# Mutating a nanobody against HxsD

A methionine opens the chain of HxsD, a His-Xaa-Ser system protein from Burkholderiales, and marks one end of the site explored here. A strand follows it, with helical residues nearby. All the structures and outcomes described are computed, and none comes from an experiment.

Target sequence: MTVTTLKFDAAIYSVLAIEKGCYRLSDVLSSVIAKDGNDFLVEITFLGKGKTTEGMDATLARLKNEILDQNLREKIKVETAATRNLILAYAFSRTGLISNDSAKVHE

Starting nanobody: QVQLQESGGGSVQAGGSLKLSCAASGRTSGIRSMGWFRQAPGQDREFVATIIEDYLMKYADSVKGRFTISRDNAKNTGYLQMNSLKPEDTAVYYCAAALGDAGDGESEYDYWGQGTQVTVSS

Co-folded model of the target and the binder:
């Protein structure tokens, strides 16, 4: 039996993106995430149908793609946050009211 | 045409550590996987660890937590850090390399080193 570990560069990937990716595949794997220097190490335990040789390869490919996707989504959120915050601050300064919950309504 | 040269073998007391190196030379740009296998006297060669690219590592259950595989692509060199060594780890250790993704099967590897002896005394 072998133990499978993935390594992600902590300067490029966030632990949140890794956690979200692992959670999305919790039906076929469980994971332990540790930081080792400048890397996140993700030890994989395959579950159920993920234990077959084909299942393990497919699960690893899905996991890598899902973590990549989650990391990109996080970067987009960060890149757009400043603009959203400026719009909300401007809206509050003009109305004197803060009863609206939608930050995207006020331009 | 890839040549693999192991180094770092030797004798150590149980509980000790050794670091093995595997230097690759020749047409190394196509190497996707580097692995380590070992063979004790009178036994079949057994899988120890492999690293695919620089991000996916697999270990034999018997070495998990004690051995760490890594590679430095700039130096075309793979490493096996062996900690908490036991007499059962005594073997000739072989480096192997593959152009594709390679795991625990010997037939998955295209190139092999000559082996380096590791001896762990009790």
């Amino acid at each position: 039996m072998t133990v499978t570990t993935l390594k992600f560069d902590a300067a490029i990937y966030s632990v949140l993106a890794i956690e979200k990716g692992c959670y999305r595949l919790s039906d076929v794997l469980s994971s332990v995430i540790a930081k080792d220097g400048n890397d996140f190490l993700v030890e994989i335990t395959f579950l159920g149908k993920g234990k077959t040789t084909e299942g393990m390869d497919a699960t690893l490919a899905r996991l890598k793609n899902e973590i990549l996707d989650q990391n990109l989504r996080e970067k987009i959120k960060v890149e757009t946050a400043a603009t959203r915050n400026l719009i909300l601050a401007y809206a509050f300064s003009r109305t004197g009211l803060i009863s609206n919950d939608s930050a995207k309504v006020h331009e | 045409q890839v040549q693999l040269q192991e180094s770092g073998g030797g004798s150590v007391q149980a509980g000790g550590s050794l670091k093995l190196s595997c230097a690759a030379s020749g047409r190394t740009s196509g190497i996707r996987s580097m692995g380590w296998f070992r063979q004790a006297p009178g036994q079949d060669r057994e899988f120890v660890a492999t690293i695919i690219e620089d991000y996916l590592m697999k270990y034999a259950d018997s070495v998990k937590g004690r051995f760490t595989i890594s590679r430095d692509n700039a130096k075309n060199t793979g490493y096996l850090q062996m900690n908490s060594l036991k007499p059962e780890d005594t073997a000739v250790y072989y480096c192997a390399a593959a152009l594709g993704d390679a795991g625990d099967g010997e037939s998955e590897y295209d190139y092999w080193g000559q082996g380096t002896q590791v001896t762990v005394s009790s």

Residues are numbered sequentially along each chain, without an antibody numbering scheme.

At the start, the nanobody's CDR2 loop lies along the target's strand, with backbone hydrogen bonds to Val3, Thr5 and Lys7. The framework and CDR3 add contacts toward the target's N-terminus. Each candidate is made from, and compared with, the best design so far, called the reference. All mutations are in the nanobody.

## Glutamate in place of Asp54

Asp54, in CDR2, makes a backbone hydrogen bond with the target's Lys7. What happens with a longer side chain of the same charge?

Prediction: The candidate ranks worse and is dropped. The model cannot place it reliably, but the result suggests that negative charge alone is not enough here.

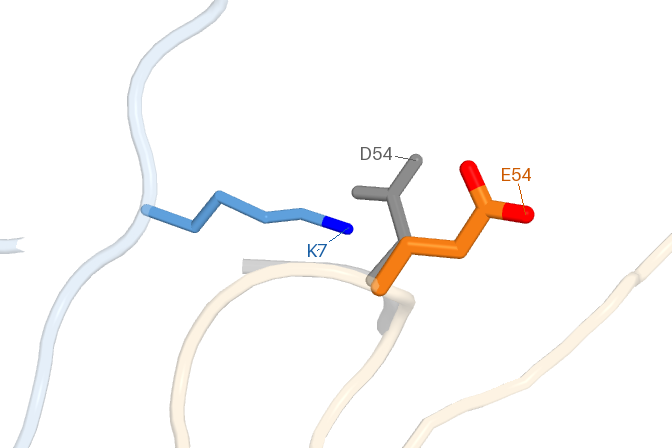
Glutamate (orange) in place of Asp54 (gray), overlaid on the reference pose beside the target's Lys7 (blue). These views use one predicted model apiece and draw its polar contacts as dashes; the description keeps to bonds found in a majority of the models.

## Serine in place of Tyr55

Tyr55, in CDR2, rests against the target's Leu6 and Lys64 and pairs its backbone with that of Lys7. How does a small, polar serine compare?

Prediction: By the model, this candidate is less likely to bind, so tyrosine stays. Its placement is uncertain, though serine probably offers too little surface to cover what the ring covers.

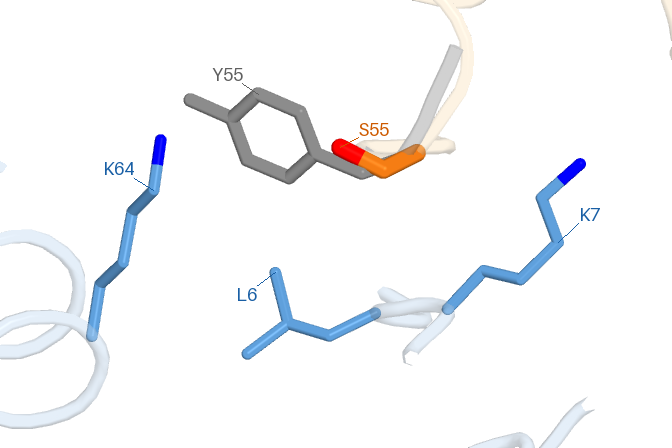
Serine in place of Tyr55, overlaid on the reference pose with the target's Leu6, Lys7 and Lys64.

## Histidine in place of Tyr55, arginine in place of Lys58, leucine in place of Tyr59

Within CDR2, Tyr55 meets the target's Leu6, Lys7 and Lys64, while Lys58 grazes its Val3 and Thr4, and Tyr59 bonds to the Val3 backbone. What comes of changing all three?

Prediction: The ranking is about level, and the reference stands. No dependable pose emerges. Histidine keeps an aromatic ring and arginine a positive charge, which may limit the disturbance, although opposing effects could also cancel.

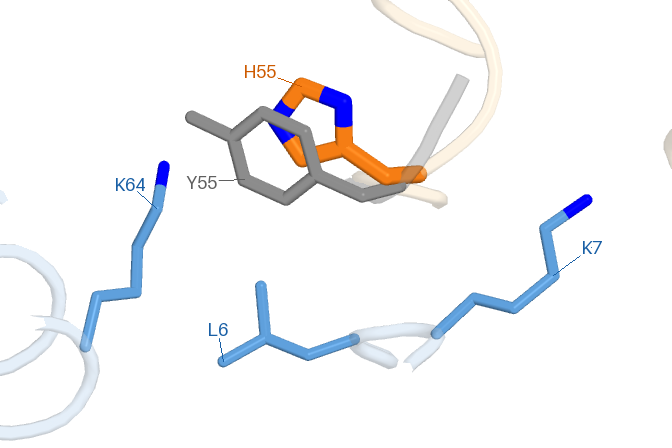
Histidine in place of Tyr55, with the target's Leu6, Lys7 and Lys64.

## Aspartate in place of Gly105

Gly105 sits in CDR3 and has no consistent contact with the target. Does an acidic side chain there matter?

Prediction: It ranks worse, and glycine is kept. Contacts do not explain this, and the new pose is unresolved. Glycine allows unusual backbone angles, which the loop may need.

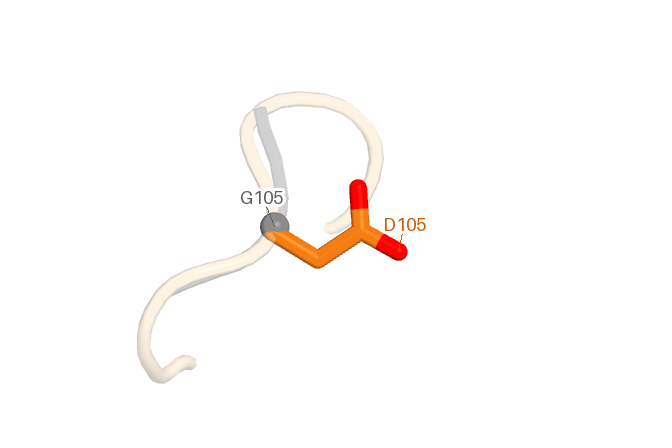
Aspartate in place of Gly105, overlaid on the reference pose, with no target residue near enough to draw.

## Valine in place of Leu56

Leu56, in CDR2, nestles against Leu6 of the target's strand and Leu60 of its helix. How does a shorter hydrophobic residue fare?

Prediction: Binding becomes less likely, by the model, so leucine remains. The new contacts are uncertain, but with one carbon fewer, valine may struggle to reach both target leucines.

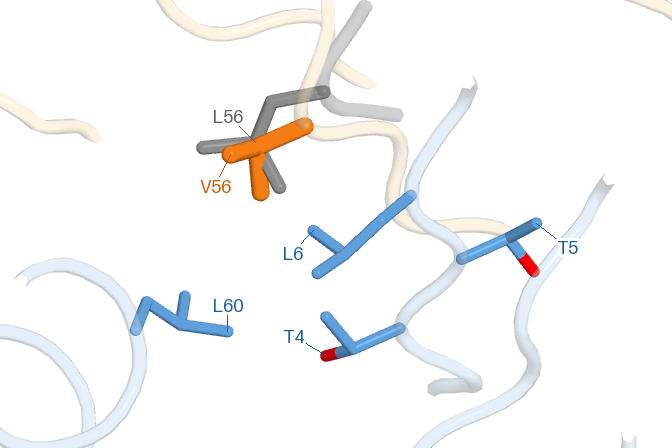
Valine in place of Leu56, with the target's Thr4, Thr5, Leu6 and Leu60.

## Glutamate in place of Met57, alanine in place of Lys58, isoleucine in place of Tyr59

Met57 lies against the target's Thr5 and bonds to its backbone. Farther along CDR2, Lys58 brushes the target's Val3 and Thr4, and Tyr59 pairs with Val3. What does rewriting this stretch do?

Prediction: The candidate ranks worse and is set aside, with no trustworthy pose. Trading methionine's nonpolar surface for a charge could be costly, but the three effects cannot be separated.

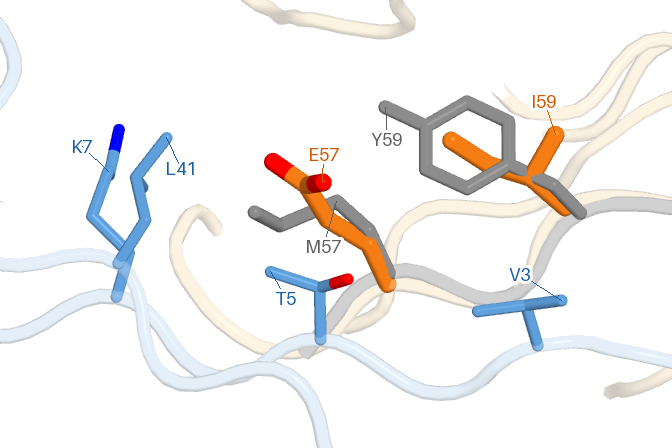
Glutamate in place of Met57 and isoleucine in place of Tyr59, overlaid on the reference pose with the target's Val3, Thr5, Lys7 and Leu41.

## Methionine in place of Lys58

Lys58 makes only glancing contact with the target's Val3 and Thr4. What if it becomes an uncharged residue of similar length?

Prediction: The model finds this candidate less likely to bind and leaves its position unsettled. Lysine stays. Its charge or polarity may matter more than its light contacts suggest.

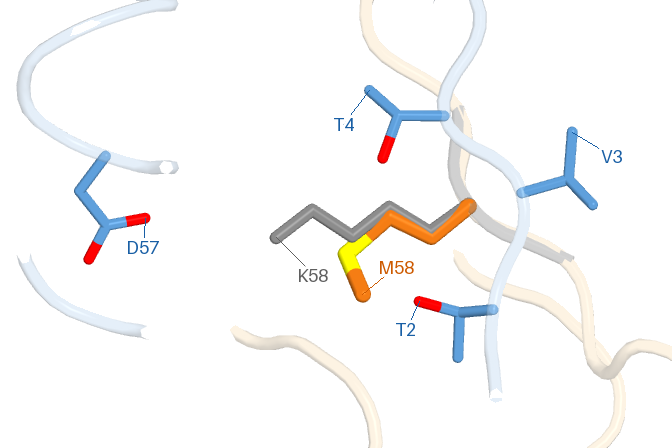
Methionine in place of Lys58, overlaid on the reference pose with the target's Thr2, Val3, Thr4 and Asp57.

## Leucine in place of Tyr55

Tyr55 presents an aromatic side chain to the target's Leu6 and Lys64. How does leucine, hydrophobic but without a ring, compare?

Prediction: Leucine ranks worse and is not adopted. With no reliable structure, one can only infer that a broad, flat ring suits this patch better than hydrophobicity alone.

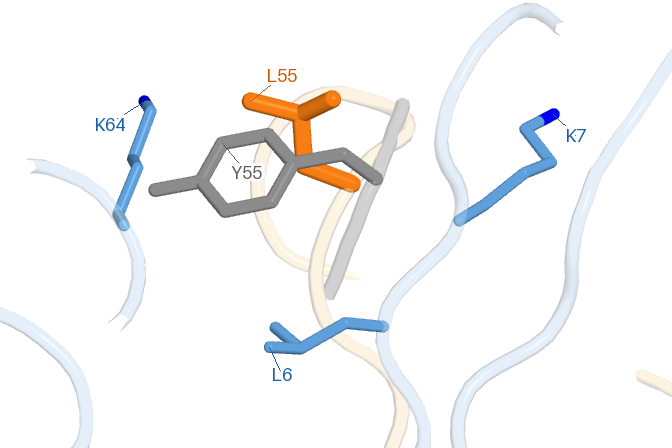
Leucine in place of Tyr55, overlaid on the reference pose with the target's Leu6, Lys7 and Lys64.

## Threonine in place of Asp54

Asp54 carries a negative charge and hydrogen-bonds with the target's Lys7. What is the effect of a neutral, polar threonine?

Prediction: The candidate is less likely to bind, by the model, and its contacts are unclear. Aspartate stays. Since glutamate also loses ground, its particular combination of length and charge may matter.

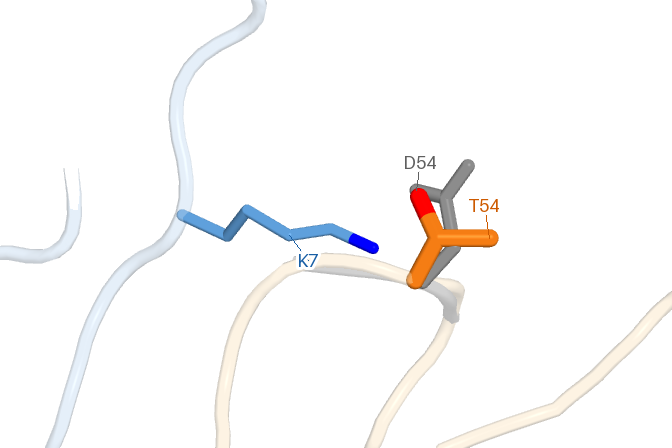
Threonine in place of Asp54, overlaid on the reference pose beside the target's Lys7.

## Valine in place of Tyr55

Tyr55 pairs with the target's strand at Lys7 while touching its Leu6 and Lys64. What does valine, a residue common in strands, do here?

Prediction: It ranks worse, leaving the reference unchanged. The model settles on no clear pose. Any preference for strand geometry apparently fails to make up for the lost ring.

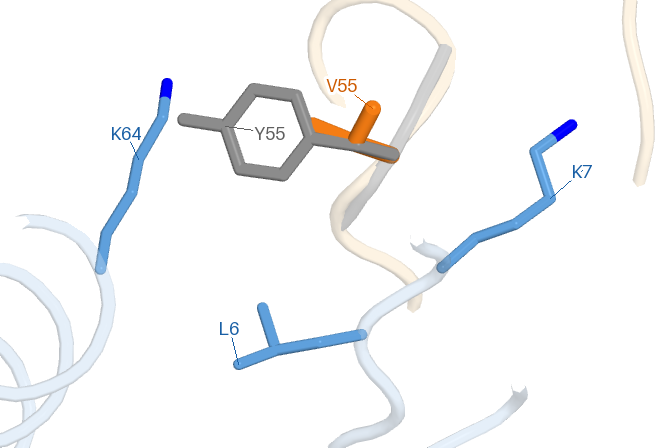
Valine in place of Tyr55, overlaid on the reference pose with the target's Leu6, Lys7 and Lys64.

## Leucine in place of Asp54, isoleucine in place of Tyr55, serine in place of Lys58

Asp54 and Tyr55 both bond to the target's Lys7, Tyr55 also covers its Leu6 and Lys64, and Lys58 skims its Val3 and Thr4. How do these mutations fare together?

Prediction: The combination ranks worse and is discarded. It cannot be placed with confidence. Each position has proved sensitive to other mutations, so any of them could contribute.

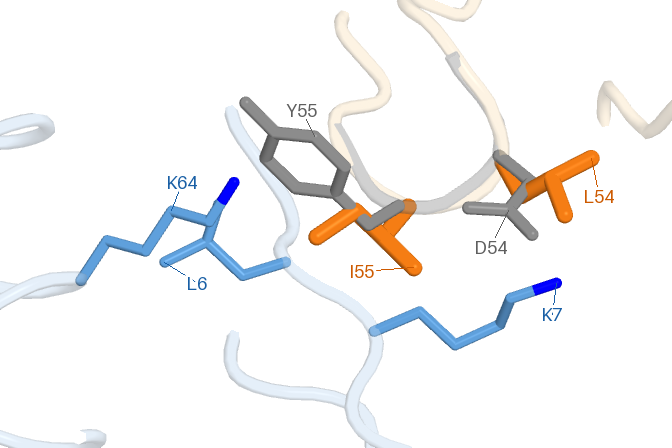
Isoleucine in place of Tyr55 and leucine in place of Asp54, overlaid on the reference pose with the target's Leu6, Lys7 and Lys64.

## Isoleucine in place of Tyr59

Tyr59 holds the target's Val3 through a hydrogen bond between backbones. Does changing only its side chain make a difference?

Prediction: By the model, isoleucine makes binding less likely, so it is not kept. The pose is uncertain, but side-chain identity seems to count even where the contact runs through the backbone.

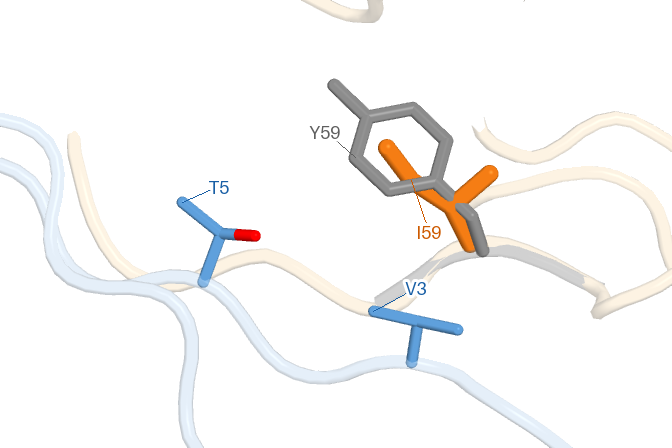
Isoleucine in place of Tyr59, overlaid on the reference pose with the target's Val3 and Thr5.

## Glycine in place of Glu53, glutamate in place of Asp54, glutamate in place of Leu56

In CDR2, Glu53 has no lasting target contact, Asp54 bonds to the target's Lys7, and Leu56 meets its Leu6 and Leu60. What follows from rearranging the loop's charges?

Prediction: This candidate ranks worse, lacks a dependable pose and is dropped. Glutamate at position 54 is already unfavorable alone, and a charge facing two target leucines may add to the cost.

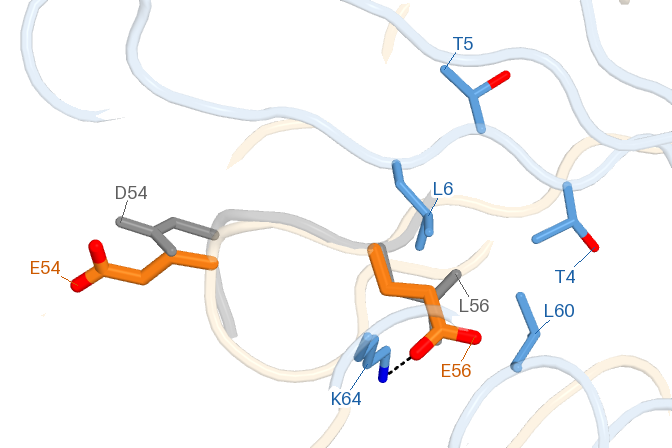
Glutamate in place of both Leu56 and Asp54, with the target's Thr4, Thr5, Leu6, Leu60 and Lys64.

## Threonine in place of Tyr59

Tyr59 pairs its backbone with the target's Val3. What happens with a much smaller residue that still carries a hydroxyl?

Prediction: Threonine ranks better, and this candidate becomes the reference. Thr59 makes the same backbone bond, so contacts do not explain the gain. Threonine and isoleucine both favor strands, yet only threonine helps, perhaps because it is smaller and polar.

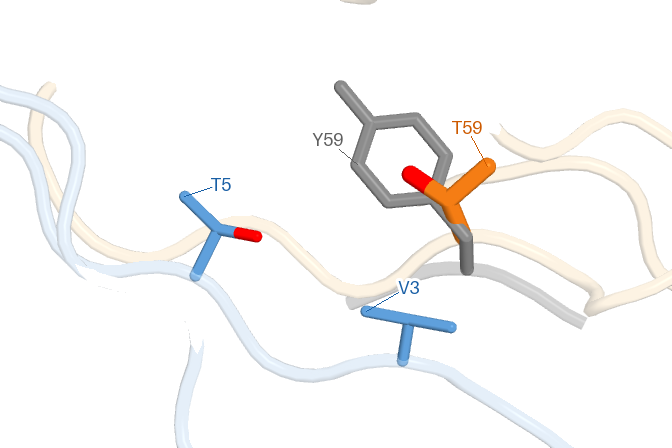
Threonine in place of Tyr59, with the target's Val3 and Thr5.

## Tryptophan in place of Tyr55, isoleucine in place of Leu56, aspartate in place of Glu108

Tyr55 contacts the target's Leu6, Lys7 and Lys64, and Leu56 its Leu6 and Leu60. Glu108, in CDR3, has no regular partner on the target. What do these mutations do alongside Thr59?

Prediction: The candidate is more likely to bind, by the model, and all three mutations enter the reference. Trp55 keeps tyrosine's contacts and also reaches the target's Phe8. Ile56 touches the same two leucines, and Asp108 still has no steady contact.

The larger ring plausibly covers more hydrophobic surface, while isoleucine, unlike valine, preserves leucine's bulk. No candidate isolates these mutations, however, so the credit belongs to the set.

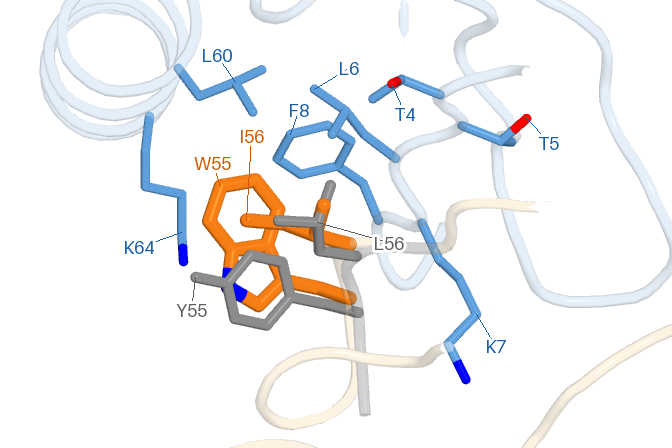
Tryptophan in place of Tyr55 and isoleucine in place of Leu56, with target residues including Leu6, Phe8, Leu60 and Lys64.

## Asparagine in place of Asp101

Asp101, in CDR3, makes no persistent contact with the target. What if it loses its charge but keeps roughly its shape?

Prediction: The candidate ranks better and takes over as the reference. Asn101 lightly brushes the target's Asp57. So faint a contact probably adds little itself, and relief of repulsion between two aspartates is a plausible explanation.

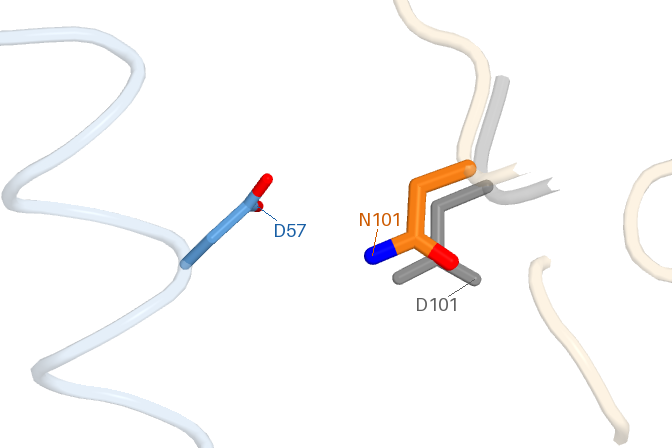
Asparagine in place of Asp101, with the target's Asp57.

## The resulting nanobody

The best design carries Trp55, Ile56, Thr59, Asn101 and Asp108. It ranks far better than the start, and the model has moderate confidence in its interface.

Final sequence: QVQLQESGGGSVQAGGSLKLSCAASGRTSGIRSMGWFRQAPGQDREFVATIIEDWIMKTADSVKGRFTISRDNAKNTGYLQMNSLKPEDTAVYYCAAALGNAGDGESDYDYWGQGTQVTVSS

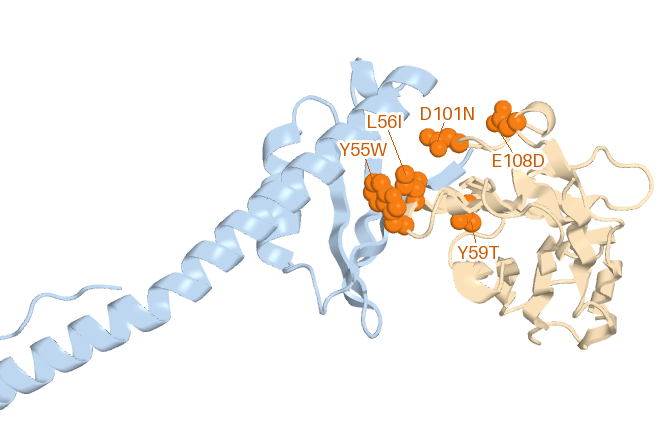
The final complex, with the target in pale blue, the nanobody in pale orange and the side chains that differ from the start as orange spheres.

## What HxsD wants from a binder

The predictions favor a binder that follows the target's N-terminal backbone. Nanobody residues Trp55, Met57, Thr59 and Asp61 hydrogen-bond with the target's Lys7, Thr5, Val3 and Met1, respectively, and the Met57 side chain lies against Thr5 and Lys7. The nanobody's Phe47 and Asp104 meet the target's Thr2, while its own Lys64 touches the target's Val3 and forms a salt bridge with Glu43.

On that foundation, the model favors a large aromatic residue at position 55, facing the target's Leu6, Phe8 and Lys64, and a leucine-sized hydrophobic residue at 56, facing its Leu6 and Leu60. It prefers small, polar threonine at 59 and neutral asparagine at 101, near the target's Asp57.

The predictions argue against serine or aliphatic residues at 55, valine and probably a charge at 56, methionine at 58 and isoleucine at 59. They also favor leaving the nanobody's Asp54 and Gly105 alone, since even residues with little direct contact can shift the ranking.